Mutating a minibinder against 3-dehydroquinate dehydratase

The target is bacterial 3-dehydroquinate dehydratase.

Target sequence: MSLTVTVLNGPNLNRLGKRQPDVYGSTTLVDVEDMIRREADELGVELQFFQSNHEGELIDAVHAAADAGHAVIINPGGFTHTSVALRDALAEIHDGAGFVEVHISNVHAREAFRHHSFLSPIALGVIAGLGTYGYVAALRYLATIAHPSA

Starting binder: SKETFDTLEEAIEFIKKFVKENNLASPASDDSYFEMIRYLLDKVSDGTAVVVVFASPDEDDNTAYLIIVRRKGDKIEVIIIKFKSEYAREFR

The two are predicted to dock like this:
Amino acid sequence: MSLTVTVLNGPNLNRLGKRQPDVYGSTTLVDVEDMIRREADELGVELQFFQSNHEGELIDAVHAAADAGHAVIINPGGFTHTSVALRDALAEIHDGAGFVEVHISNVHAREAFRHHSFLSPIALGVIAGLGTYGYVAALRYLATIAHPSA
Amino acid sequence: SKETFDTLEEAIEFIKKFVKENNLASPASDDSYFEMIRYLLDKVSDGTAVVVVFASPDEDDNTAYLIIVRRKGDKIEVIIIKFKSEYAREFR
């Protein structure tokens, strides 16, 4: 049985590549999807992708992933710092296959309100400051959990 | 490989030694990168990993190392996994 991973991107990530390129770079979310699909193909991992600026839609996507038994990679955008509701939804993933929280930038080196995450206490892993290649790191981490020995 | 340490600073020194011995690079200055690891590990729950990547600086070498750091009880666990990726050069 192959690993299936749902990749979720929160608010404003649809603007990646145009918004604050000195913070986030020029890579678009489509570029990210292409990149991680190639990595997943190499690993034999199946992927699903979803992005929304709407909290409810992200919560619904989390529930769908939980029902399907998928692991999750999530960049929650600003909801990282504000959404108890998203955290509560992700508790179902935590109880199942688990999730990895990804941030493109080093949130520690930015504004103080970005220092707190509602999600990281229940995540399998946290990845920050690796740019868009943090999604690759997240996928590789989840793959090691699925196959813990050589 | 998997190693355990009594303190985070011992774990950090182990990672620094591994990086030096394997001639690896990171996406940011060494001090900044390790400070990010310290910060994140302080904020996560027991068992939640902070995950980073170091890679070969050689443009023709697709080798990278996934480094997984997490607290387990009163110990720090470090797991290092070698992988190859066409994106390995992007981690340095």
């Amino acid at each position: 049985m192959s690993l299936t991973v749902t990749v979720l991107n929160g608010p404003n990530l649809n603007r990646l590549g145009k918004r604050q390129p000195d913070v986030y770079g020029s890579t678009t979310l489509v570029d990210v999807e292409d990149m991680i699909r190639r990595e997943a193909d190499e690993l034999g991992v199946e992927l699903q992708f979803f992005q929304s600026n709407h909290e409810g839609e992200l919560i619904d996507a989390v529930h769908a992933a939980a029902d399907a038994g998928h692991a999750v990679i999530i960049n929650p955008g600003g909801f990282t710092h504000t959404s108890v509701a998203l955290r509560d939804a992700l508790a179902e993933i935590h109880d199942g296959a688990g999730f990895v929280e990804v941030h493109i930038s080093n949130v520690h080196a930015r504004e103080a309100f970005r220092h707190h995450s509602f999600l990281s206490p229940i995540a399998l892993g946290v990845i920050a400051g690796l740019g868009t290649y943090g999604y690759v790191a997240a996928l590789r981490y989840l793959a090691t959990i699925a196959h813990p020995s050589a | 490989s998997k190693e355990t340490f009594d303190t985070l600073e011992e774990a950090i020194e182990f990672i620094k030694k591994f990086v030096k011995e394997n001639n690896l690079a990171s996406p940011a200055s060494d001090d900044s990168y390790f400070e990010m690891i310290r910060y994140l590990l302080d904020k996560v729950s027991d068992g939640t990993a902070v995950v980073v990547v170091f890679a070969s600086p050689d443009e023709d070498d697709n080798t990278a190392y996934l480094i997984i750091v997490r607290r387990k009880g009163d110990k720090i666990e470090v797991i290092i996994i070698k992988f190859k990726s066409e994106y390995a050069r992007e981690f340095r």

All structures and binding outcomes here are computed predictions, not measurements.

What happens when the starting binder receives V52K, in its second strand?

Prediction: The mutation is damaging, and the starting binder remains the current lead. Lysine rests against target L130, which valine only grazes, while binder M36 loses contact with target N106. Placing a charge beside a hydrophobic leucine may cost more than the added contact returns.

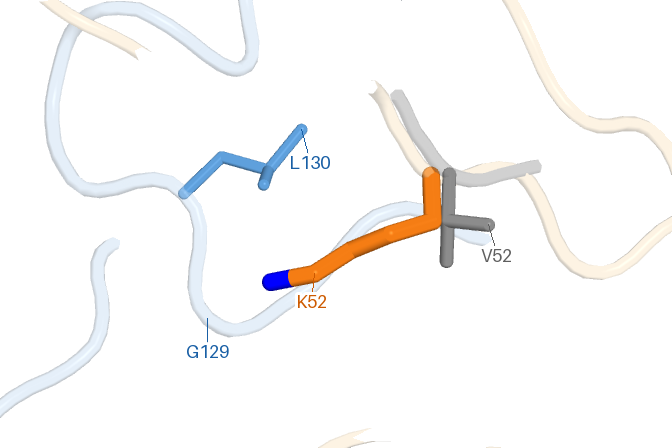
V52K near target G129 and L130, with the old side chain gray, the new one orange and target residues blue. Each close-up shows one of several predicted models, with close polar atoms joined by dashes; only those that persist from model to model count as bonds in the text.

What does F91L do in the binder's third helix?

Prediction: It is advantageous, and this candidate becomes the current lead. Phenylalanine lies against target Y133 and V136; leucine keeps Y133 and trades V136 for L130. A smaller, flexible hydrocarbon probably fits this nonpolar patch better than a flat ring.

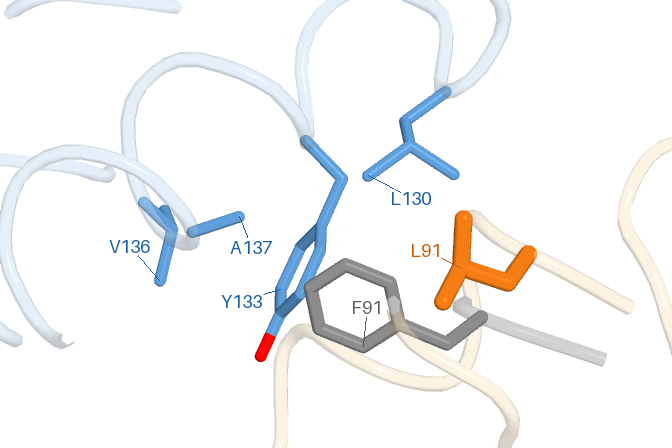
F91L with target L130, Y133, V136 and A137.

How does the current lead respond to Y33E/M36R/L91M?

Prediction: The combination is very damaging and is discarded. In the second helix, R36 hydrogen-bonds to the backbone of target A128, but E33 largely gives up tyrosine's contact with target L130. M91 also leaves L130, keeping only target Y133. Uncovering that leucine from both sides may explain the drop.

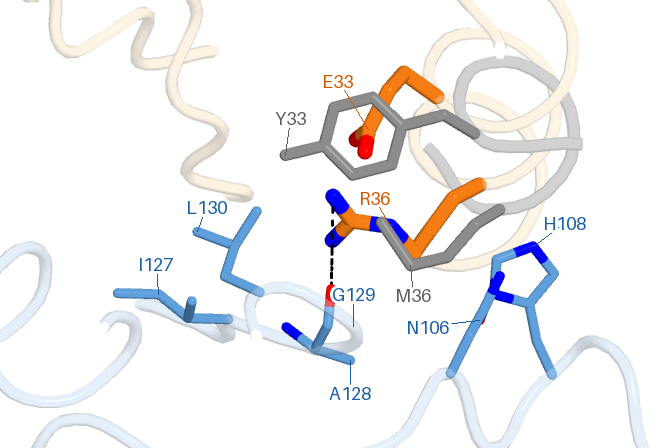
M36R and Y33E with target N106, A128 and L130.

What follows from A49P/V51I/Y87F?

Prediction: These mutations are damaging, so the lead stands. The binder's second strand pairs with a target strand, and P49, lacking an amide hydrogen, keeps the backbone bond to target V126 but loses that to L124. I51 preserves valine's contacts. In the third helix, F87 lacks the hydroxyl that bonds to target R38. Either lost bond could matter.

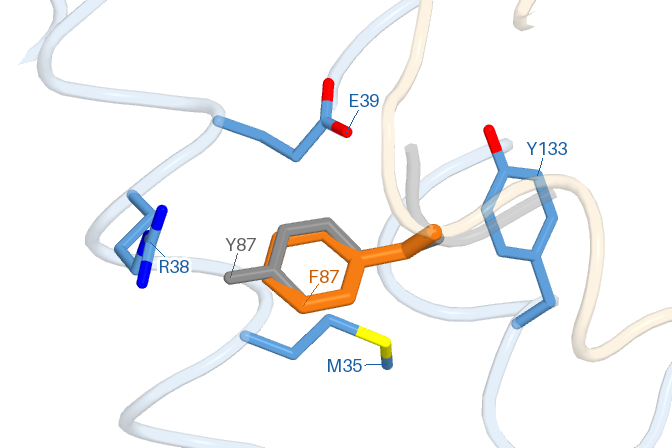
Y87F with target M35, R38, E39 and Y133.

How does E35G/V51I fare?

Prediction: The pair is tolerated, bringing no real change, and is not kept. Binder position 35, in the second helix, only brushes target H108 either way. I51 retains the backbone bond to target V126 and the contacts with I127 and Y141. Isoleucine therefore seems an unlikely culprit in the previous candidate.

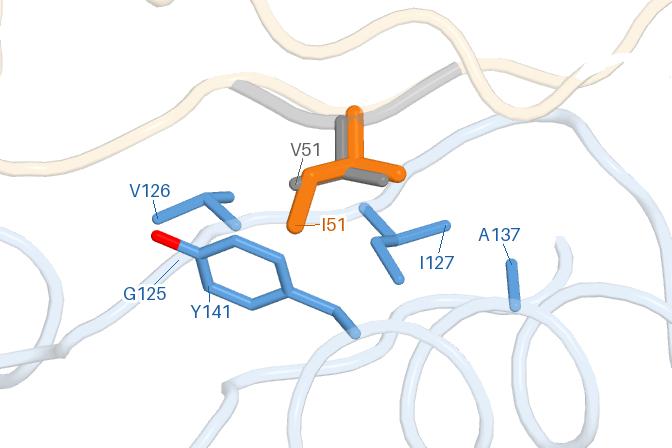
V51I with target V126, I127 and Y141.

What is the effect of K43R/L66Y/L91Y?

Prediction: The effect is severely damaging, and the lead is unchanged. No reliable binding arrangement emerges, so the new contacts cannot be described. In the lead, K43 hardly reaches the target, whereas L66, in the third strand, meets target A137, R140 and Y141, and L91 meets L130 and Y133. Bulky tyrosines might crowd these sites.

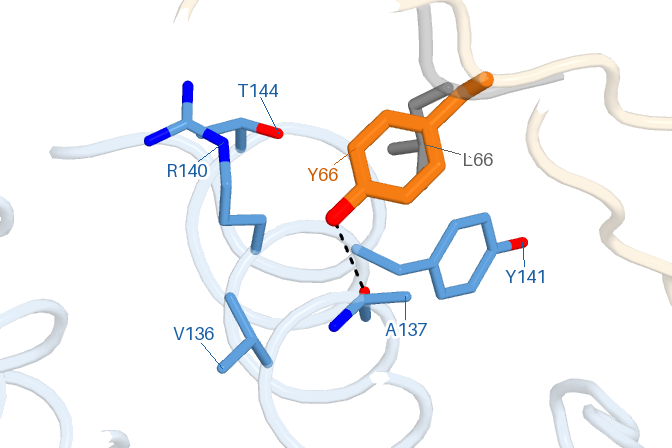
L66Y with target A137, R140 and Y141.

What does G47Q/V50S/L66M bring?

Prediction: This set is advantageous and gives the new lead. Q47, in a loop, and S50, in the second strand, only skim the target, while M66 keeps leucine's partners, target A137, R140 and Y141. Elsewhere, binder T48 gains a hydrogen bond to the backbone of target S120, and V52 meets target L130 as P27 and Y33 leave it. The interface may settle differently, but no single mutation can be credited.

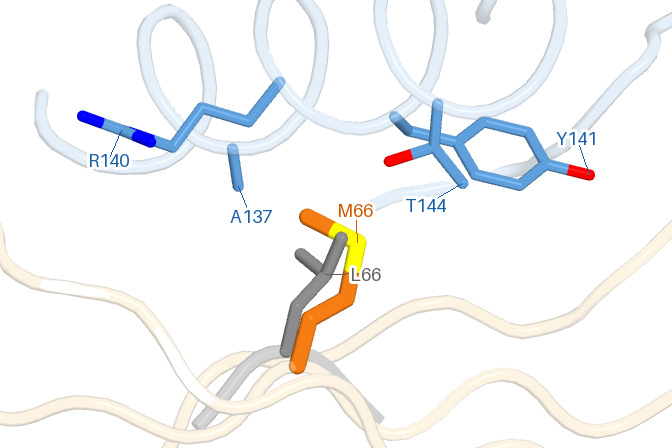
L66M with target A137, R140 and Y141.

What happens with L40F/I68M?

Prediction: Together they are damaging and are dropped. F40, in the second helix, still meets target V126, and M68, in the third strand, still meets target Y141. Binder S45 and V52 lose their packing against target P121 and L130, respectively. The new shapes may disturb the fit, though the contacts offer little explanation.

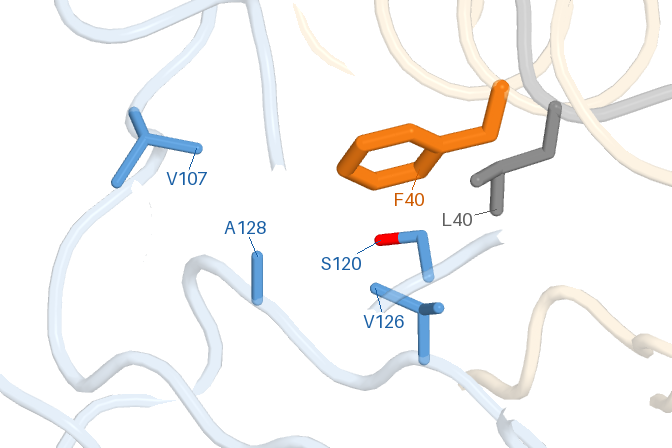
L40F with target S120, V126 and A128.

How does I81V/F83K affect the binder's fourth strand?

Prediction: The outcome is damaging, leaving the lead in place. The shorter V81 scarcely reaches target T144. K83 still lies against target R140, but puts a positive charge where an aromatic ring suited the arginine. Binder V53 and M66 also lose target A137, suggesting a looser fit along that target helix.

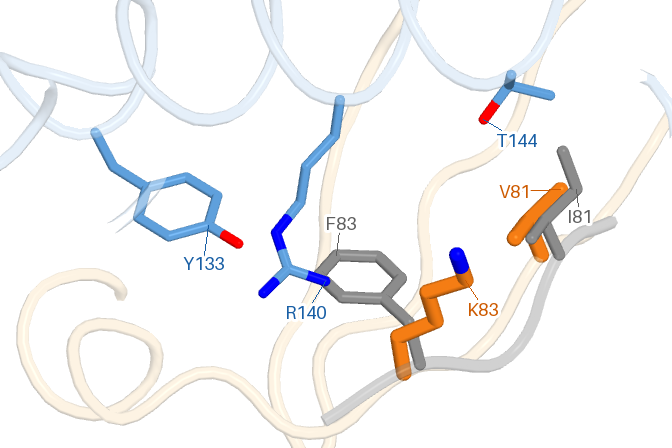
F83K and I81V with target Y133, R140 and T144.

What comes of A28I/L91I?

Prediction: This candidate is set aside because the pair is damaging. I28, in a loop, stays at the fringe of the interface. I91 keeps target Y133 but loses L130, and the backbone of binder K84 no longer bonds to target R140. Isoleucine branches closer to the backbone than leucine does, which may spoil its reach.

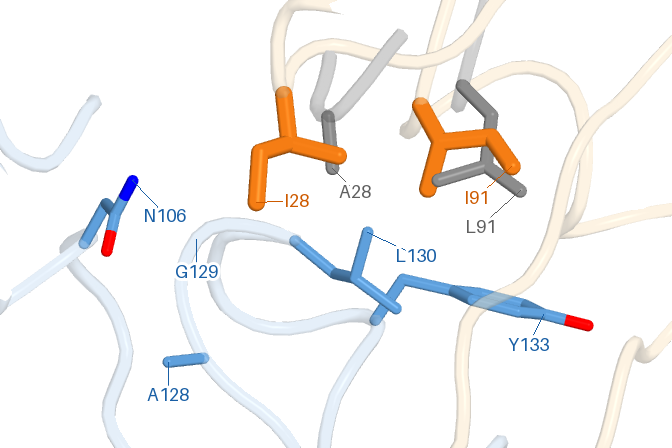
A28I and L91I with target A128, G129, L130 and Y133.

What does A49L do on its own?

Prediction: It is damaging, and alanine stays. Leucine preserves the backbone bonds to target L124 and V126 and adds packing against L124, G125 and Y141. However, binder Y39 and S45 lose their hydrogen bonds to the backbone of target H115 and P121. The larger side chain may pry neighboring parts of the interface apart.

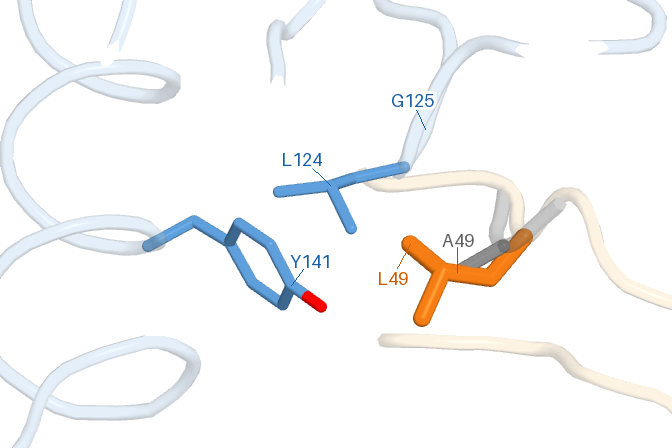
A49L with target L124, G125 and Y141.

How does L40Y/L91E turn out?

Prediction: It is strongly damaging and is not adopted. Y40 keeps target V126 and adds a hydrogen bond to H108. E91 bonds to target T132 but leaves L130, and binder S85 loses its bond to target Y133. The new bonds may not repay the cost of putting a carboxylate on a nonpolar patch.

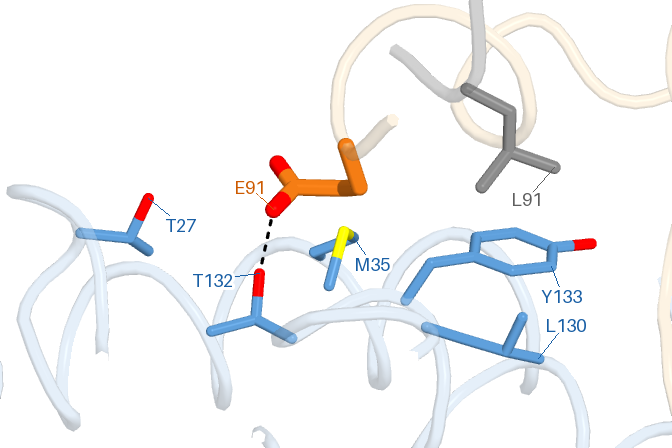
L91E with target L130, T132 and Y133, with the old binder superimposed on the new pose.

What results from Y39R/A88W?

Prediction: The lead holds, as these mutations are damaging. In the second helix, R39 packs against target H108 and H115, bonding to the latter in place of tyrosine's bond to its backbone. In the third helix, W88 meets target Y133 just as alanine does. Binder S45 loses target P121, so the added bulk may shift the binder.

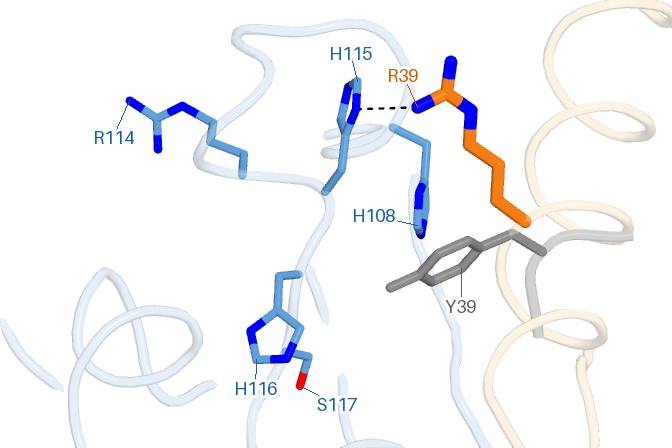
Y39R with target H108, H115 and H116.

What about A49P/Y87F, with V51 left alone?

Prediction: This pair is damaging and is not carried forward. P49 again loses the backbone bond to target L124, while F87 loses the bond to target R38 and contact with E39. Binder Y39, S45 and T48 also lose bonds to the target backbone. Either mutation, or both, could be responsible.

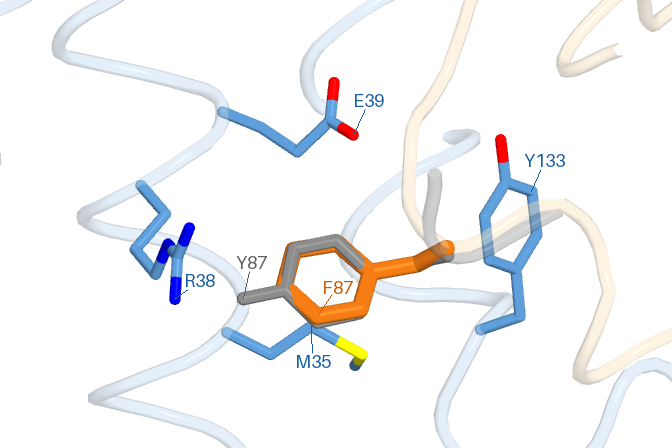
Y87F with target M35, R38, E39 and Y133.

How does the third helix take A88D/L91V?

Prediction: The change is highly damaging, and the lead is retained. D88 all but loses alanine's contact with target Y133, and V91 makes no lasting contact where leucine covers target L130 and Y133. An added charge and a shortened side chain probably loosen this helix's hold together.

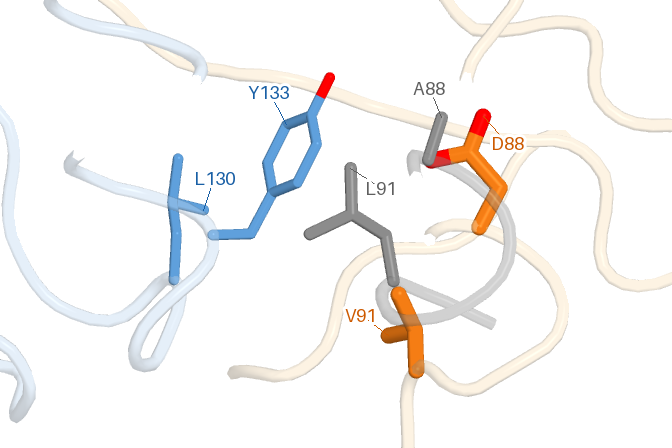
L91V and A88D with target L130 and Y133.

What do the loop mutations S26L/V44W do?

Prediction: They are very damaging, and neither is kept. L26 loses even serine's glancing contact with target L130. W44 keeps target P121 but loses S120, and its neighbor S45 no longer packs against P121. Tryptophan may be too large for the place valine occupies against this target loop.

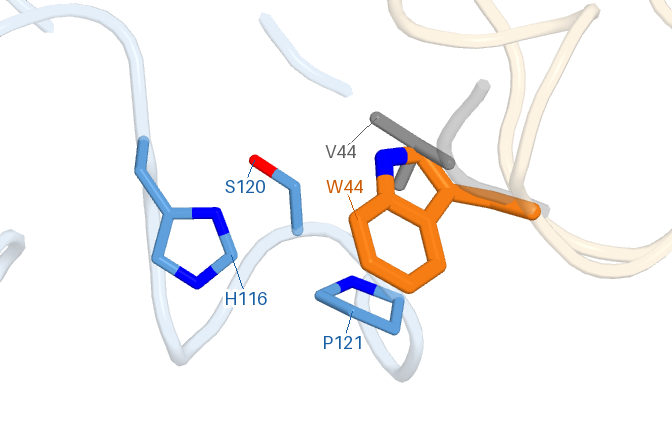
V44W with target H116, S120 and P121.

What is the result of V52I/S85F?

Prediction: A damaging result leaves the lead as it is. I52 makes weaker contact with target L130 than valine does. In the loop before the third helix, F85 reaches target V136 but forfeits serine's hydrogen bonds to E39 and Y133. A small polar side chain probably suits these partners better.

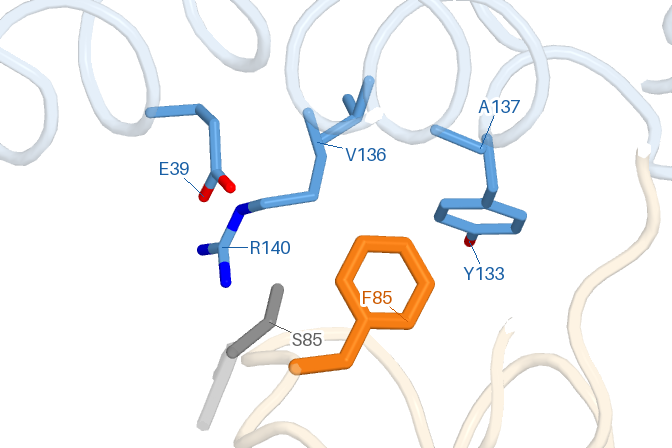
S85F with target E39, Y133 and V136.

How does K43Q/Y87N compare with the current lead?

Prediction: The pair is advantageous and takes over the lead. Q43, in the second helix, lightly touches target P121, where lysine has no lasting contact. N87 gives up target R38 but still packs against M35 and Y133, and hydrogen-bonds to E39 and the M35 backbone. These bonds may outweigh those lost by binder Y39 and S45, although neither mutation is tested alone.

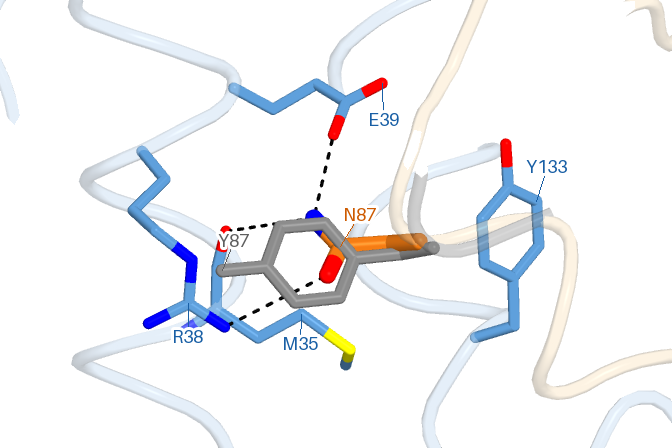
Y87N with target M35, R38, E39 and Y133.

This last candidate is the best overall. It carries K43Q/G47Q/V50S/L66M/Y87N/F91L and is predicted to bind far better than the starting binder, with a confidently modelled interface.

Final binder: SKETFDTLEEAIEFIKKFVKENNLASPASDDSYFEMIRYLLDQVSDQTASVVVFASPDEDDNTAYMIIVRRKGDKIEVIIIKFKSENARELR

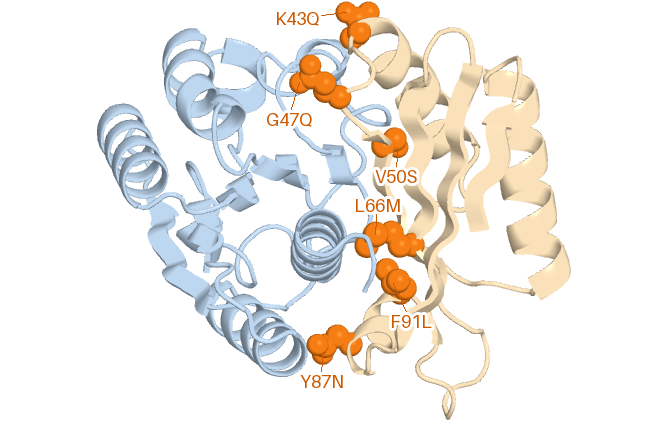
The final complex, with the target pale blue, the binder pale orange and side chains that differ from the start as orange spheres.

The predictions favor a binder that pairs its second strand with target L124 and V126 through backbone bonds, with a small alanine at binder position 49 and valine or isoleucine at 51. Beside that strand, they favor moderate hydrophobic side chains: binder L40 on target V126, V44 on S120 and P121, M66 and I68 on Y141, and I81 on T144, along with aromatic F83 on R140.

Around target Y133, they favor leucine at binder position 91, also reaching target L130, with alanine at 88 and small polar residues at 85 and 87 that bond to target E39. They disfavor lysine at 52 and leucine at 49. Less certainly, because these mutations come in groups, they disfavor proline at 49, large rings at 40, 44, 66, 85 and 88, and charges at 83, 88 and 91.